The target is Tsr0427, a protein from cyanobacteria (Cyanophyceae). The site addressed here spans helices and loop residues, and the binder is an antibody Fv with a heavy chain (HC) and a light chain (LC).

Target sequence: MISKCFDDGPANVILDLSKIEFIDSSGLGILVQLAKKAQERQGQLQIVTNPRVTQTVKLVRLENFLSLQPDLATAIAKISGESPSQ

Starting Fv: VH: QVQLVQSGAEVKKPGSSVKVSCKASGYTFTDYEIHWVRQAPGQGLEWMGWIAPEDGETQYNEKFKGRVTITADKSTSTAYMELSSLRSEDTAVYYCARIVFPISYWGQGTTVTVSS VL: DIQMTQSPSSLSASVGDRVTITCKASQNIGYLLAWYQQKPGKAPKSLISSFGYKASGVPSRFSGSGSGTDFTLTISSLQPEDFATYFCQQQSRLSDTFGQGTKVEIK

Here is the predicted structure of the unmutated complex.
């Protein structure tokens, strides 16, 4: 499903995981593939996260590859090239 | 762009110590761990340990605990590995590496020869 | 500690051959397995990172598969520049260990 969104659509995607209770290694693998596909199309994958998802990403050492954002406004600013207001 | 440049080759006698340096450039030094890996002639890669330069946290391969000390100097963006009580079987090429997803970056290696 | 066992330890092959190298972990490591290529006198070079991520510039003939405890590196059509030693590595913050290596030699 997610791969089809990249095939014909814009290169930039925001994925909101803020309400996800758990992400397993298969889910992390999907995030890696989406990020790679976005990069190949000169775009970005921005991920709205929560403390649990962020911790999982750090445990598998993906925090420097995946772009994790604390909220939707910050994720939107990253795609537009603006710095978010605090 | 990311570069890890190591100090030159060393010839040491048994019982002495060696300290190898690894100067990092092209990235924020404190954001990534530096690993040390050695390779004896004709042998595989042997992980020795890592340091997180931000706070100095380390983890060592138990084989080398008590003989290896890994340090980092944030002001010079340089990591160090010191191996004490050298033996002939410590003859190897010593690498520093930034082992992180998705691309690991390796230093050029430092040959340490331990001989009488 | 997590032990990584590669097989075979060496193999002889010809240009154009399909080469398969396996790596087994002593416990479940999910997708946290990387593959490196090393040529004599050189530092290891990343081929495949965790989650099967192929490093930039790695030829399409290299592929990695597997999860859990069993992992495979495949070279679909061996080229002259592929004669090298290949290592797997599990990538855990608590320990990072390598397989013993697989030397791919000219037949």
């Amino acid at each position: 499903m997610i791969s089809k969104c990249f095939d014909d659509g814009p290169a930039n995607v925001i994925l909101d995981l803020s309400k996800i209770e758990f992400i397993d290694s298969s889910g992390l693998g999907i995030l890696v593939q989406l990020a790679k596909k976005a990069q190949e199309r000169q775009g970005q994958l921005q991920i709205v996260t929560n403390p649990r998802v962020t911790q999982t990403v750090k445990l598998v050492r993906l925090e420097n590859f995946l772009s994790l954002q604390p909220d939707l406004a910050t994720a939107i600013a990253k795609i537009s090239g603006e710095s978010p207001s605090q | 762009q990311v570069q890890l440049v190591q100090s030159g080759a060393e010839v040491k006698k048994p019982g002495s110590s060696v300290k190898v340096s690894c100067k990092a450039s092209g990235y924020t030094f404190t954001d990534y761990e530096i690993h040390w890996v050695r390779q004896a002639p004709g042998q595989g890669l042997e992980w020795m340990g890592w340091i997180a330069p931000e706070d100095g946290e380390t983890q060592y391969n138990e084989k080398f605990k008590g003989r290896v000390t890994i340090t980092a100097d944030k002001s010079t963006s340089t990591a160090y590995m010191e191996l004490s009580s050298l033996r002939s079987e410590d003859t190897a090429v010593y690498y520093c590496a930034r082992i992180v997803f998705p691309i690991s970056y390796w230093g050029q290696g430092t040959t340490v020869t331990v001989s009488s | 500690d997590i032990q990584m066992t590669q097989s075979p330890s060496s193999l002889s092959a010809s240009v154009g051959d399909r080469v398969t190298i396996t790596c087994k972990a002593s416990q479940n490591i999910g997708y946290l397995l990387a593959w490196y290529q090393q040529k004599p006198g050189k530092a290891p070079k990343s081929l495949i990172s965790s989650f099967g991520y192929k490093a930039s510039g790695v030829p399409s003939r290299f592929s990695g598969s597997g999860s859990g405890t069993d992992f495979t590196l495949t070279i679909s059509s061996l080229q002259p520049e592929d004669f090298a030693t290949y290592f797997c590595q599990q990538q855990s913050r608590l320990s990072d260990t390598f397989g013993q290596g697989t030397k791919v030699e000219i037949k």

The site combines hydrophobic residues (Leu28, Val32, Leu59, Val60, Leu62, Phe65) with polar and charged ones, including Ser25, Lys58, Arg61, Glu63 and Asn64. Binder residues always carry an HC or LC label and are numbered sequentially along each chain; unlabelled residues belong to the target. All structures and changes in binding are computed, not measured.

## Round 1: LC Phe51 to Leu

At first pass, LC Phe51 to Leu is predicted to hurt binding severely. In the starting design, this CDR-L2 ring rests against Leu28, Gly29, Val32 and Leu62. The variant cannot be placed reliably, but a smaller, branched side chain plausibly covers too little of this surface.

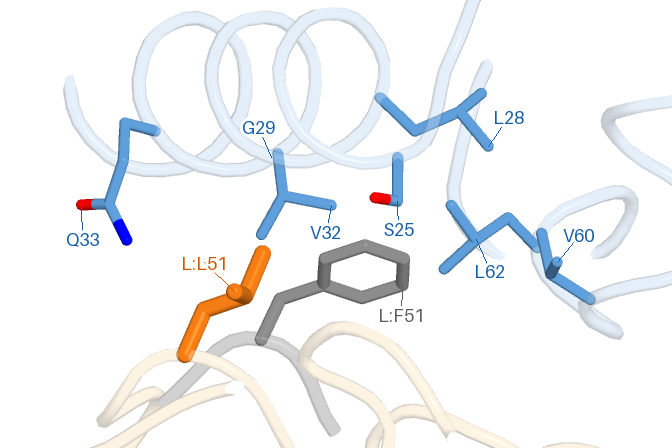
LC Phe51 to Leu overlaid on the earlier pose, with the old side chain gray, the new one orange and target residues, including Leu28 and Val32, blue. Throughout, dashed lines are the polar contacts of just the one model drawn; the description keeps to bonds found in a majority of the models.

## Round 2: HC Phe101 to Trp

HC Phe101 to Trp is classed by prediction as strongly affinity-reducing. The CDR-H3 phenylalanine sits among Val32, Leu62 and Phe65. Tryptophan yields no dependable complex, perhaps because its larger ring fits this hydrophobic cluster poorly.

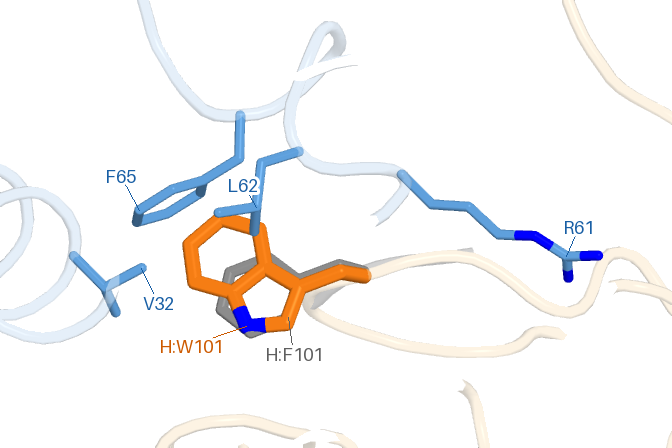
HC Phe101 to Trp overlaid on the earlier pose, beside Val32, Arg61, Leu62 and Phe65.

## Round 3: HC Pro102 to Asn

Predicted binding strength for the HC Pro102 to Asn variant is far lower than for the current lead. The proline lies against Phe65, whereas the variant's position is uncertain. Asparagine may sacrifice both a nonpolar contact and the backbone restraint that shapes CDR-H3.

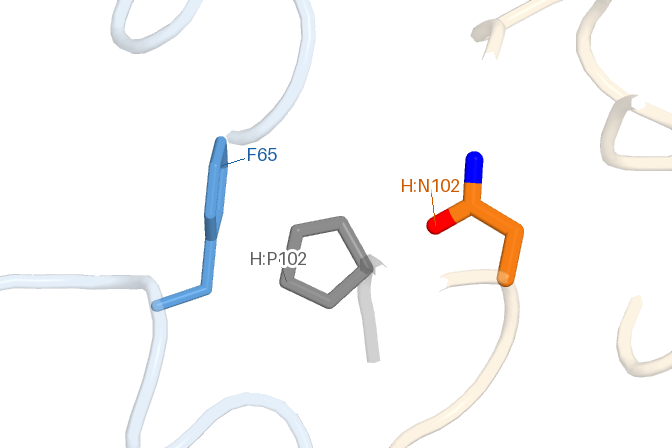
HC Pro102 to Asn overlaid on the earlier pose, beside Phe65.

## Round 4: LC Gln91 to Asn

Computationally, the binder carrying LC Gln91 to Asn binds more favorably and becomes the current lead. The CDR-L3 glutamine only grazes Arg61, while asparagine, one methylene shorter, hydrogen-bonds to it. LC Arg93 also gains a backbone-to-backbone hydrogen bond with Leu59, and LC Leu94 settles against that residue. The shorter amide apparently lets the loop seat more closely.

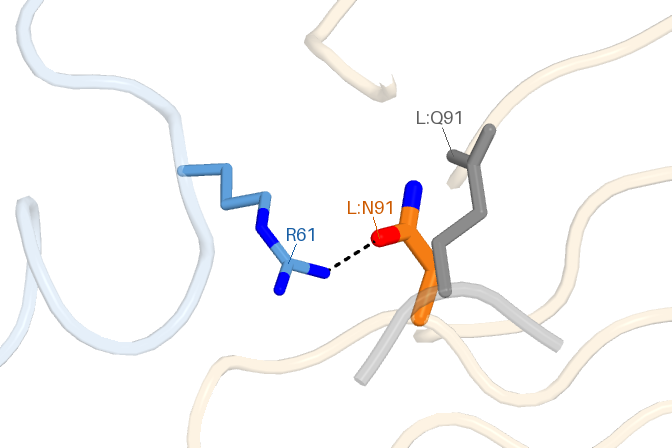
LC Gln91 to Asn beside Arg61.

## Round 5: HC Phe101 to Val

Modelling HC Phe101 to Val indicates impaired binding. Valine still reaches Leu62 and Phe65 but not Val32, which also loses contact with LC Tyr53. New contacts from LC Phe51 to Val60 and from the LC Ser92 backbone to Arg61 do not compensate, suggesting that this position needs reach as well as hydrophobicity.

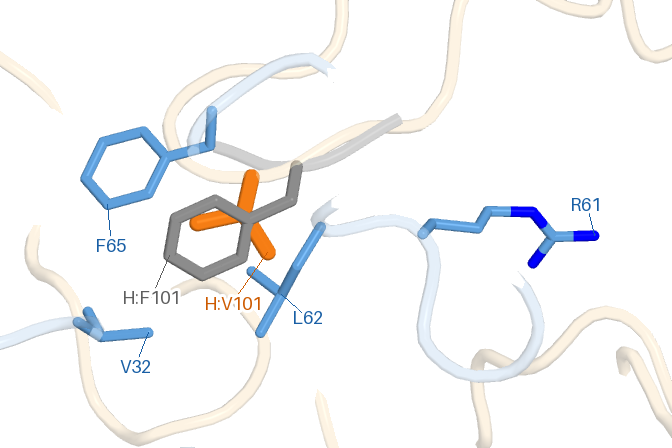
HC Phe101 to Val with Val32, Arg61, Leu62 and Phe65.

## Round 6: HC Glu33 to Asp

In a word, the predicted effect of HC Glu33 to Asp is neutral, and it is not adopted. The CDR-H1 glutamate forms a salt bridge with Arg61. The variant docks differently, its aspartate pairing with Lys37 and meeting Gln33 through packing and a backbone hydrogen bond. The tie therefore does not show that the two acids are interchangeable.

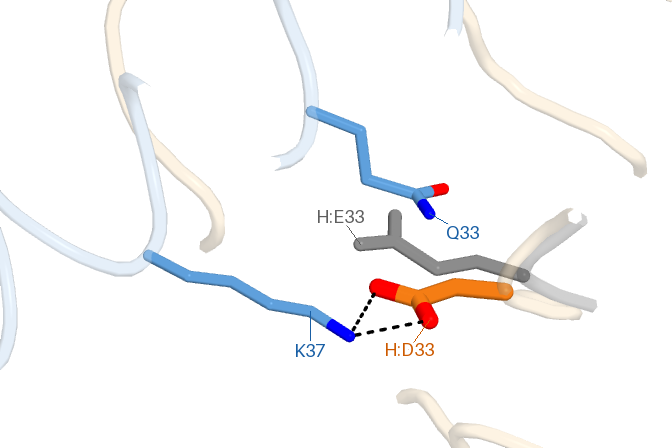
HC Glu33 to Asp near Gln33 and Lys37, with the old binder overlaid on the new pose.

## Round 7: HC Phe101 to Trp

On a fresh look, HC Phe101 to Trp is again predicted to hurt binding severely, now alongside LC Asn91. The phenylalanine's contacts with Val32, Leu62 and Phe65 give way to no credible arrangement, so the CDR-L3 mutation does not rescue the bulkier ring.

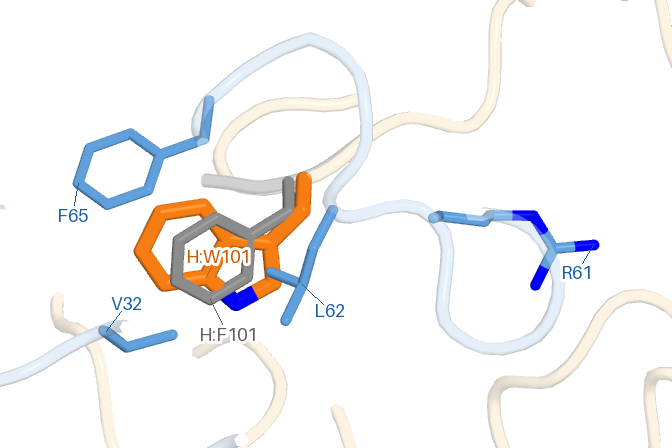
HC Phe101 to Trp with Val32, Arg61, Leu62 and Phe65.

## Round 8: LC Tyr31 to Gly

LC Tyr31 to Gly registers as affinity-enhancing in the prediction and is carried forward. The CDR-L1 tyrosine leans on Ser25, whereas glycine hydrogen-bonds to it through the backbone. LC Ser92 gains a backbone hydrogen bond to Arg61, although LC Phe51 loses Leu62. Removing the ring may allow the main chain to approach the helix.

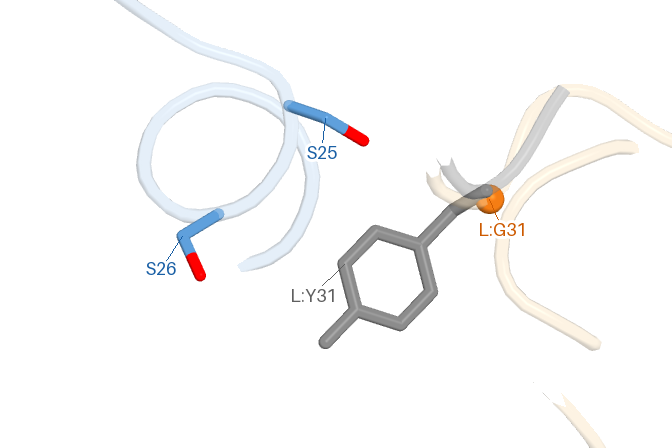
LC Tyr31 to Gly beside Ser25 and Ser26.

## Round 9: LC Leu94 to Glu

Computed binding strength for the LC Leu94 to Glu variant is about level with the current lead, which is retained. Both side chains lie against Leu59. Glutamate's methylene groups probably supply enough nonpolar surface at this CDR-L3 position, while its charge finds no evident partner.

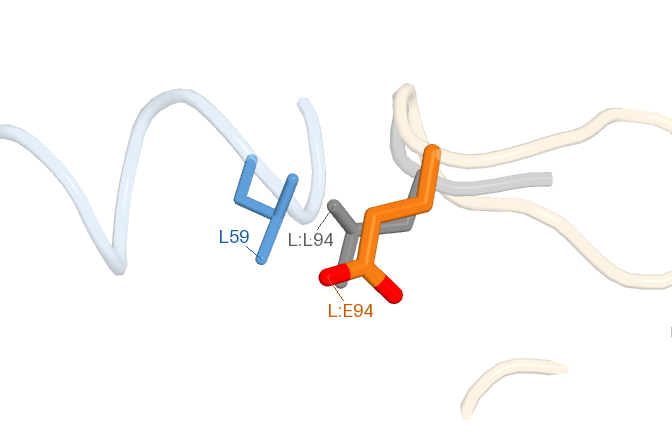
LC Leu94 to Glu beside Leu59.

## Round 10: HC Val100 to Asp

In the calculation, the binder carrying HC Val100 to Asp binds more favorably and replaces the current lead. The CDR-H3 valine has no persistent target contact, aspartate only brushes Arg61 and Asn64, and the LC Ser92 backbone bond to Arg61 disappears. Attraction between the acid and the arginine may help, but the contacts alone do not explain the gain.

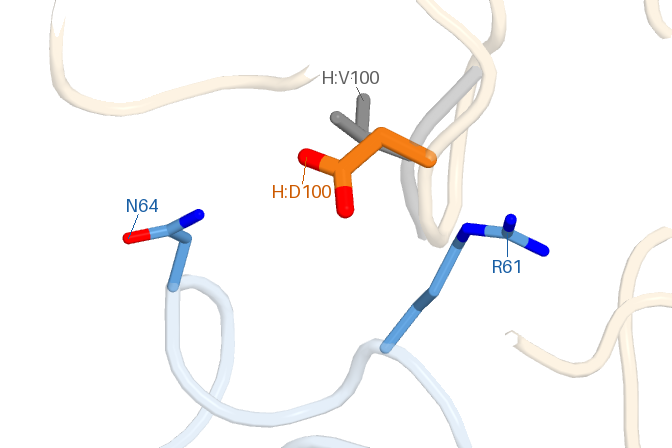
HC Val100 to Asp near Arg61 and Asn64.

## Round 11: LC Asp96 to Arg

The prediction for LC Asp96 to Arg is impaired binding. A CDR-L3 salt bridge with Arg61 is replaced by two neighboring positive charges. The new arginine hydrogen-bonds to the Leu59 backbone, and HC Tyr32 to Asn64, but Arg61 loses its bonds to HC His35 and LC Asn91, and LC Arg93 releases the Lys58 backbone. Repulsion probably unsettles the surrounding network.

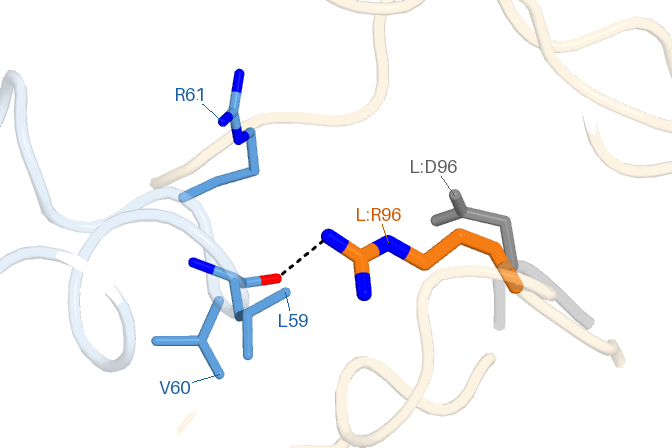
LC Asp96 to Arg with Leu59, Val60 and Arg61.

## Round 12: HC Pro102 to Lys

Put briefly, HC Pro102 to Lys is far worse for predicted binding. Proline now touches Phe65 only lightly, and lysine merely skims Val60 in a rearranged complex. Since asparagine is also very costly here, proline's value may lie more in loop shape than in direct contact.

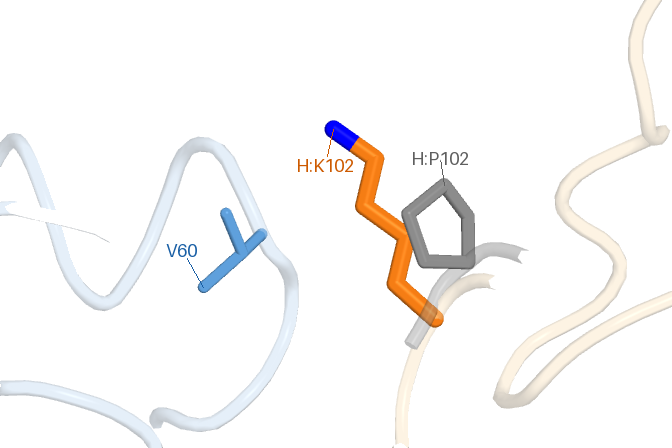
HC Pro102 to Lys near Val60, with the old binder overlaid on the new pose.

## Round 13: LC Leu94 to Glu

Revisited in the current lead, LC Leu94 to Glu again seems binding-neutral in the model and is not kept. Either residue contacts Leu59. The hydrogen bond from HC His35 to Arg61 is lost, suggesting that this bond is individually dispensable.

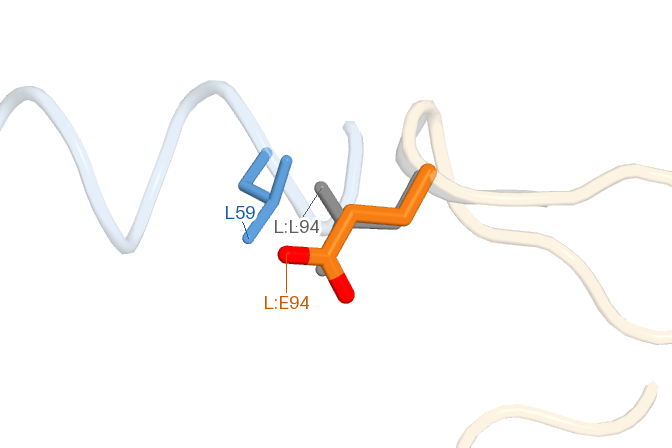
LC Leu94 to Glu next to Leu59.

## Round 14: LC Arg93 to Glu

LC Arg93 to Glu is classed computationally as affinity-reducing. The CDR-L3 arginine hydrogen-bonds to the backbones of Lys58 and Leu59, lies along Leu59 and Arg61 despite the latter's like charge, and forms a salt bridge with Glu63. Glutamate keeps no stable contact, possibly because Glu63 repels it. HC His35 also parts from Arg61, and LC Phe51 from Ser25.

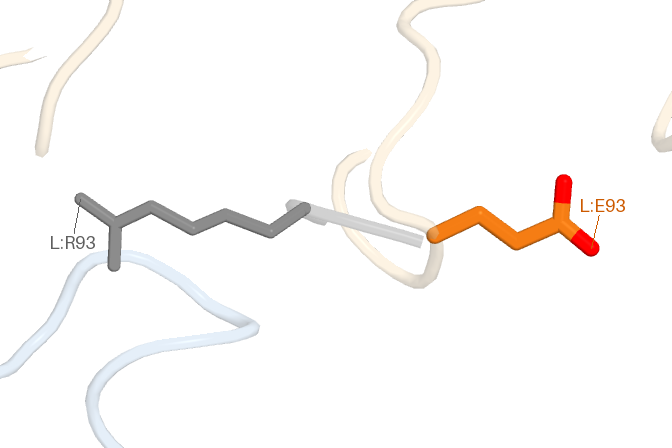
LC Arg93 to Glu, with the old binder overlaid on the new pose and no target residue near enough to draw.

## Round 15: LC Arg93 to Trp

Expected binding strength for the LC Arg93 to Trp variant is far below that of the current lead. Tryptophan rests on Leu59 and Val60 but reproduces neither the arginine's hydrogen bonds nor its Glu63 salt bridge. Hydrophobic bulk appears a poor substitute for these polar interactions.

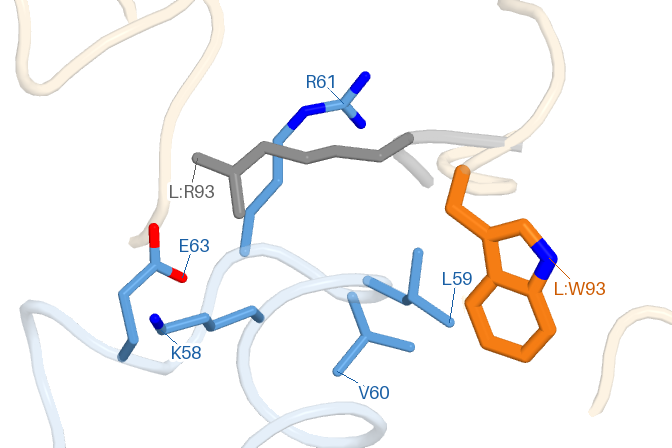
LC Arg93 to Trp with Lys58, Leu59, Val60, Arg61 and Glu63.

## Round 16: LC Phe51 to His

Computationally, the binder carrying LC Phe51 to His binds far less favorably than the current lead. Phenylalanine covers Ser25, Leu28, Gly29 and Val32. Histidine, in an altered docking arrangement, instead lies against Arg61 and makes a backbone hydrogen bond to it. Together with the leucine result, this suggests that the helix prefers a broad, nonpolar ring.

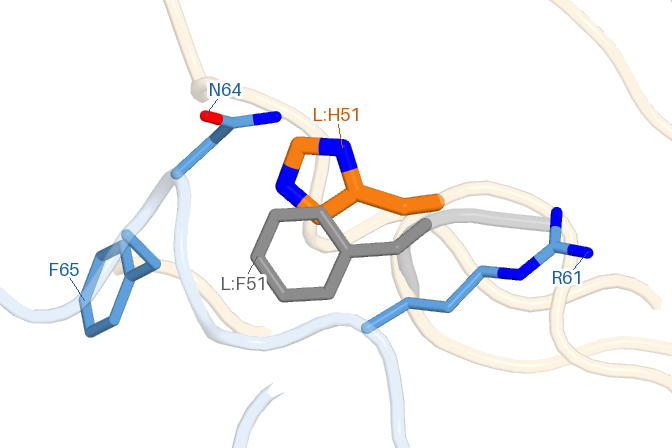
LC Phe51 to His near Arg61, Asn64 and Phe65, with the old binder overlaid on the new pose.

## Round 17: HC Phe101 to Trp

Modelling HC Phe101 to Trp in the current lead again indicates greatly impaired binding. This time tryptophan meets the same residues as phenylalanine: Val32, Arg61, Leu62 and Phe65. HC Tyr32 gains a hydrogen bond to Asn64, while LC Phe51 loses Val32 and HC His35 loses Arg61. The larger ring may displace its neighbors, though these changes hardly explain so large a penalty.

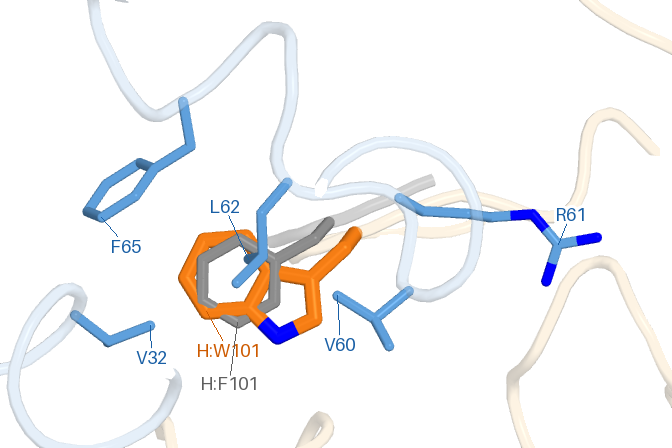
HC Phe101 to Trp among Val32, Val60, Arg61, Leu62 and Phe65.

## Round 18: HC Tyr32 to Asp

In short, HC Tyr32 to Asp is neutral for predicted binding, and the current lead stands. The CDR-H1 tyrosine rests on Asn64, whereas aspartate sits near the similarly charged Glu63. HC Glu33 loses its Arg61 salt bridge, but HC Asp100 gains a hydrogen bond to Asn64, which may offset the costs.

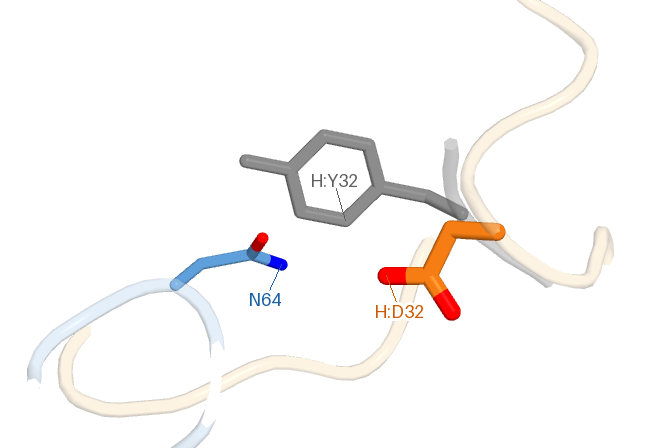
HC Tyr32 to Asp beside Asn64.

## What the target wants from a binder

The best design combines LC Gln91 to Asn, LC Tyr31 to Gly and HC Val100 to Asp. It is predicted to bind far better than the starting Fv, with moderate confidence in the modelled interface.

Final Fv: VH: QVQLVQSGAEVKKPGSSVKVSCKASGYTFTDYEIHWVRQAPGQGLEWMGWIAPEDGETQYNEKFKGRVTITADKSTSTAYMELSSLRSEDTAVYYCARIDFPISYWGQGTTVTVSS VL: DIQMTQSPSSLSASVGDRVTITCKASQNIGGLLAWYQQKPGKAPKSLISSFGYKASGVPSRFSGSGSGTDFTLTISSLQPEDFATYFCQQNSRLSDTFGQGTKVEIK

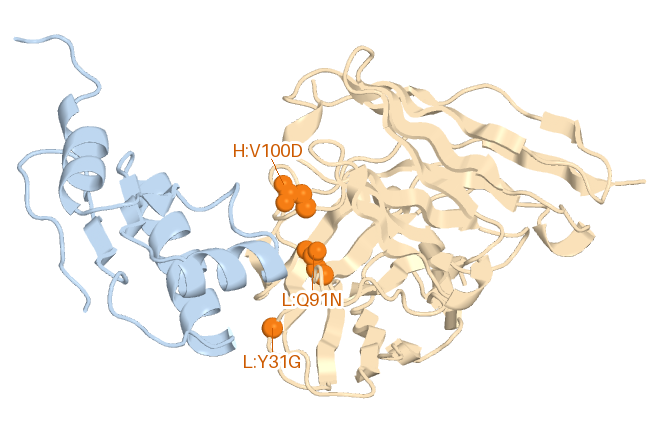
The final complex, with the target pale blue, the binder pale orange and side chains that differ from the start as orange spheres.

The predictions favor phenylalanine at both LC 51 and HC 101, covering the hydrophobic surface around Leu28, Val32, Leu62 and Phe65, with proline at HC 102. Around Arg61 they favor acids and hydrogen-bonding groups, notably LC Asp96, LC Asn91 and the nearby HC Asp100. LC 93 is best left as arginine, reaching Glu63 and the target backbone, while glycine at LC 31 offers its main chain to Ser25. LC 94 and HC 32 each tolerate an acid without benefit.

The predictions argue against shrinking either phenylalanine, enlarging HC Phe101, making LC Phe51 polar or replacing HC Pro102 with a flexible polar residue. They also disfavor reversing the charge at LC 96 or LC 93, and trading the polar contacts of LC Arg93 for aromatic bulk.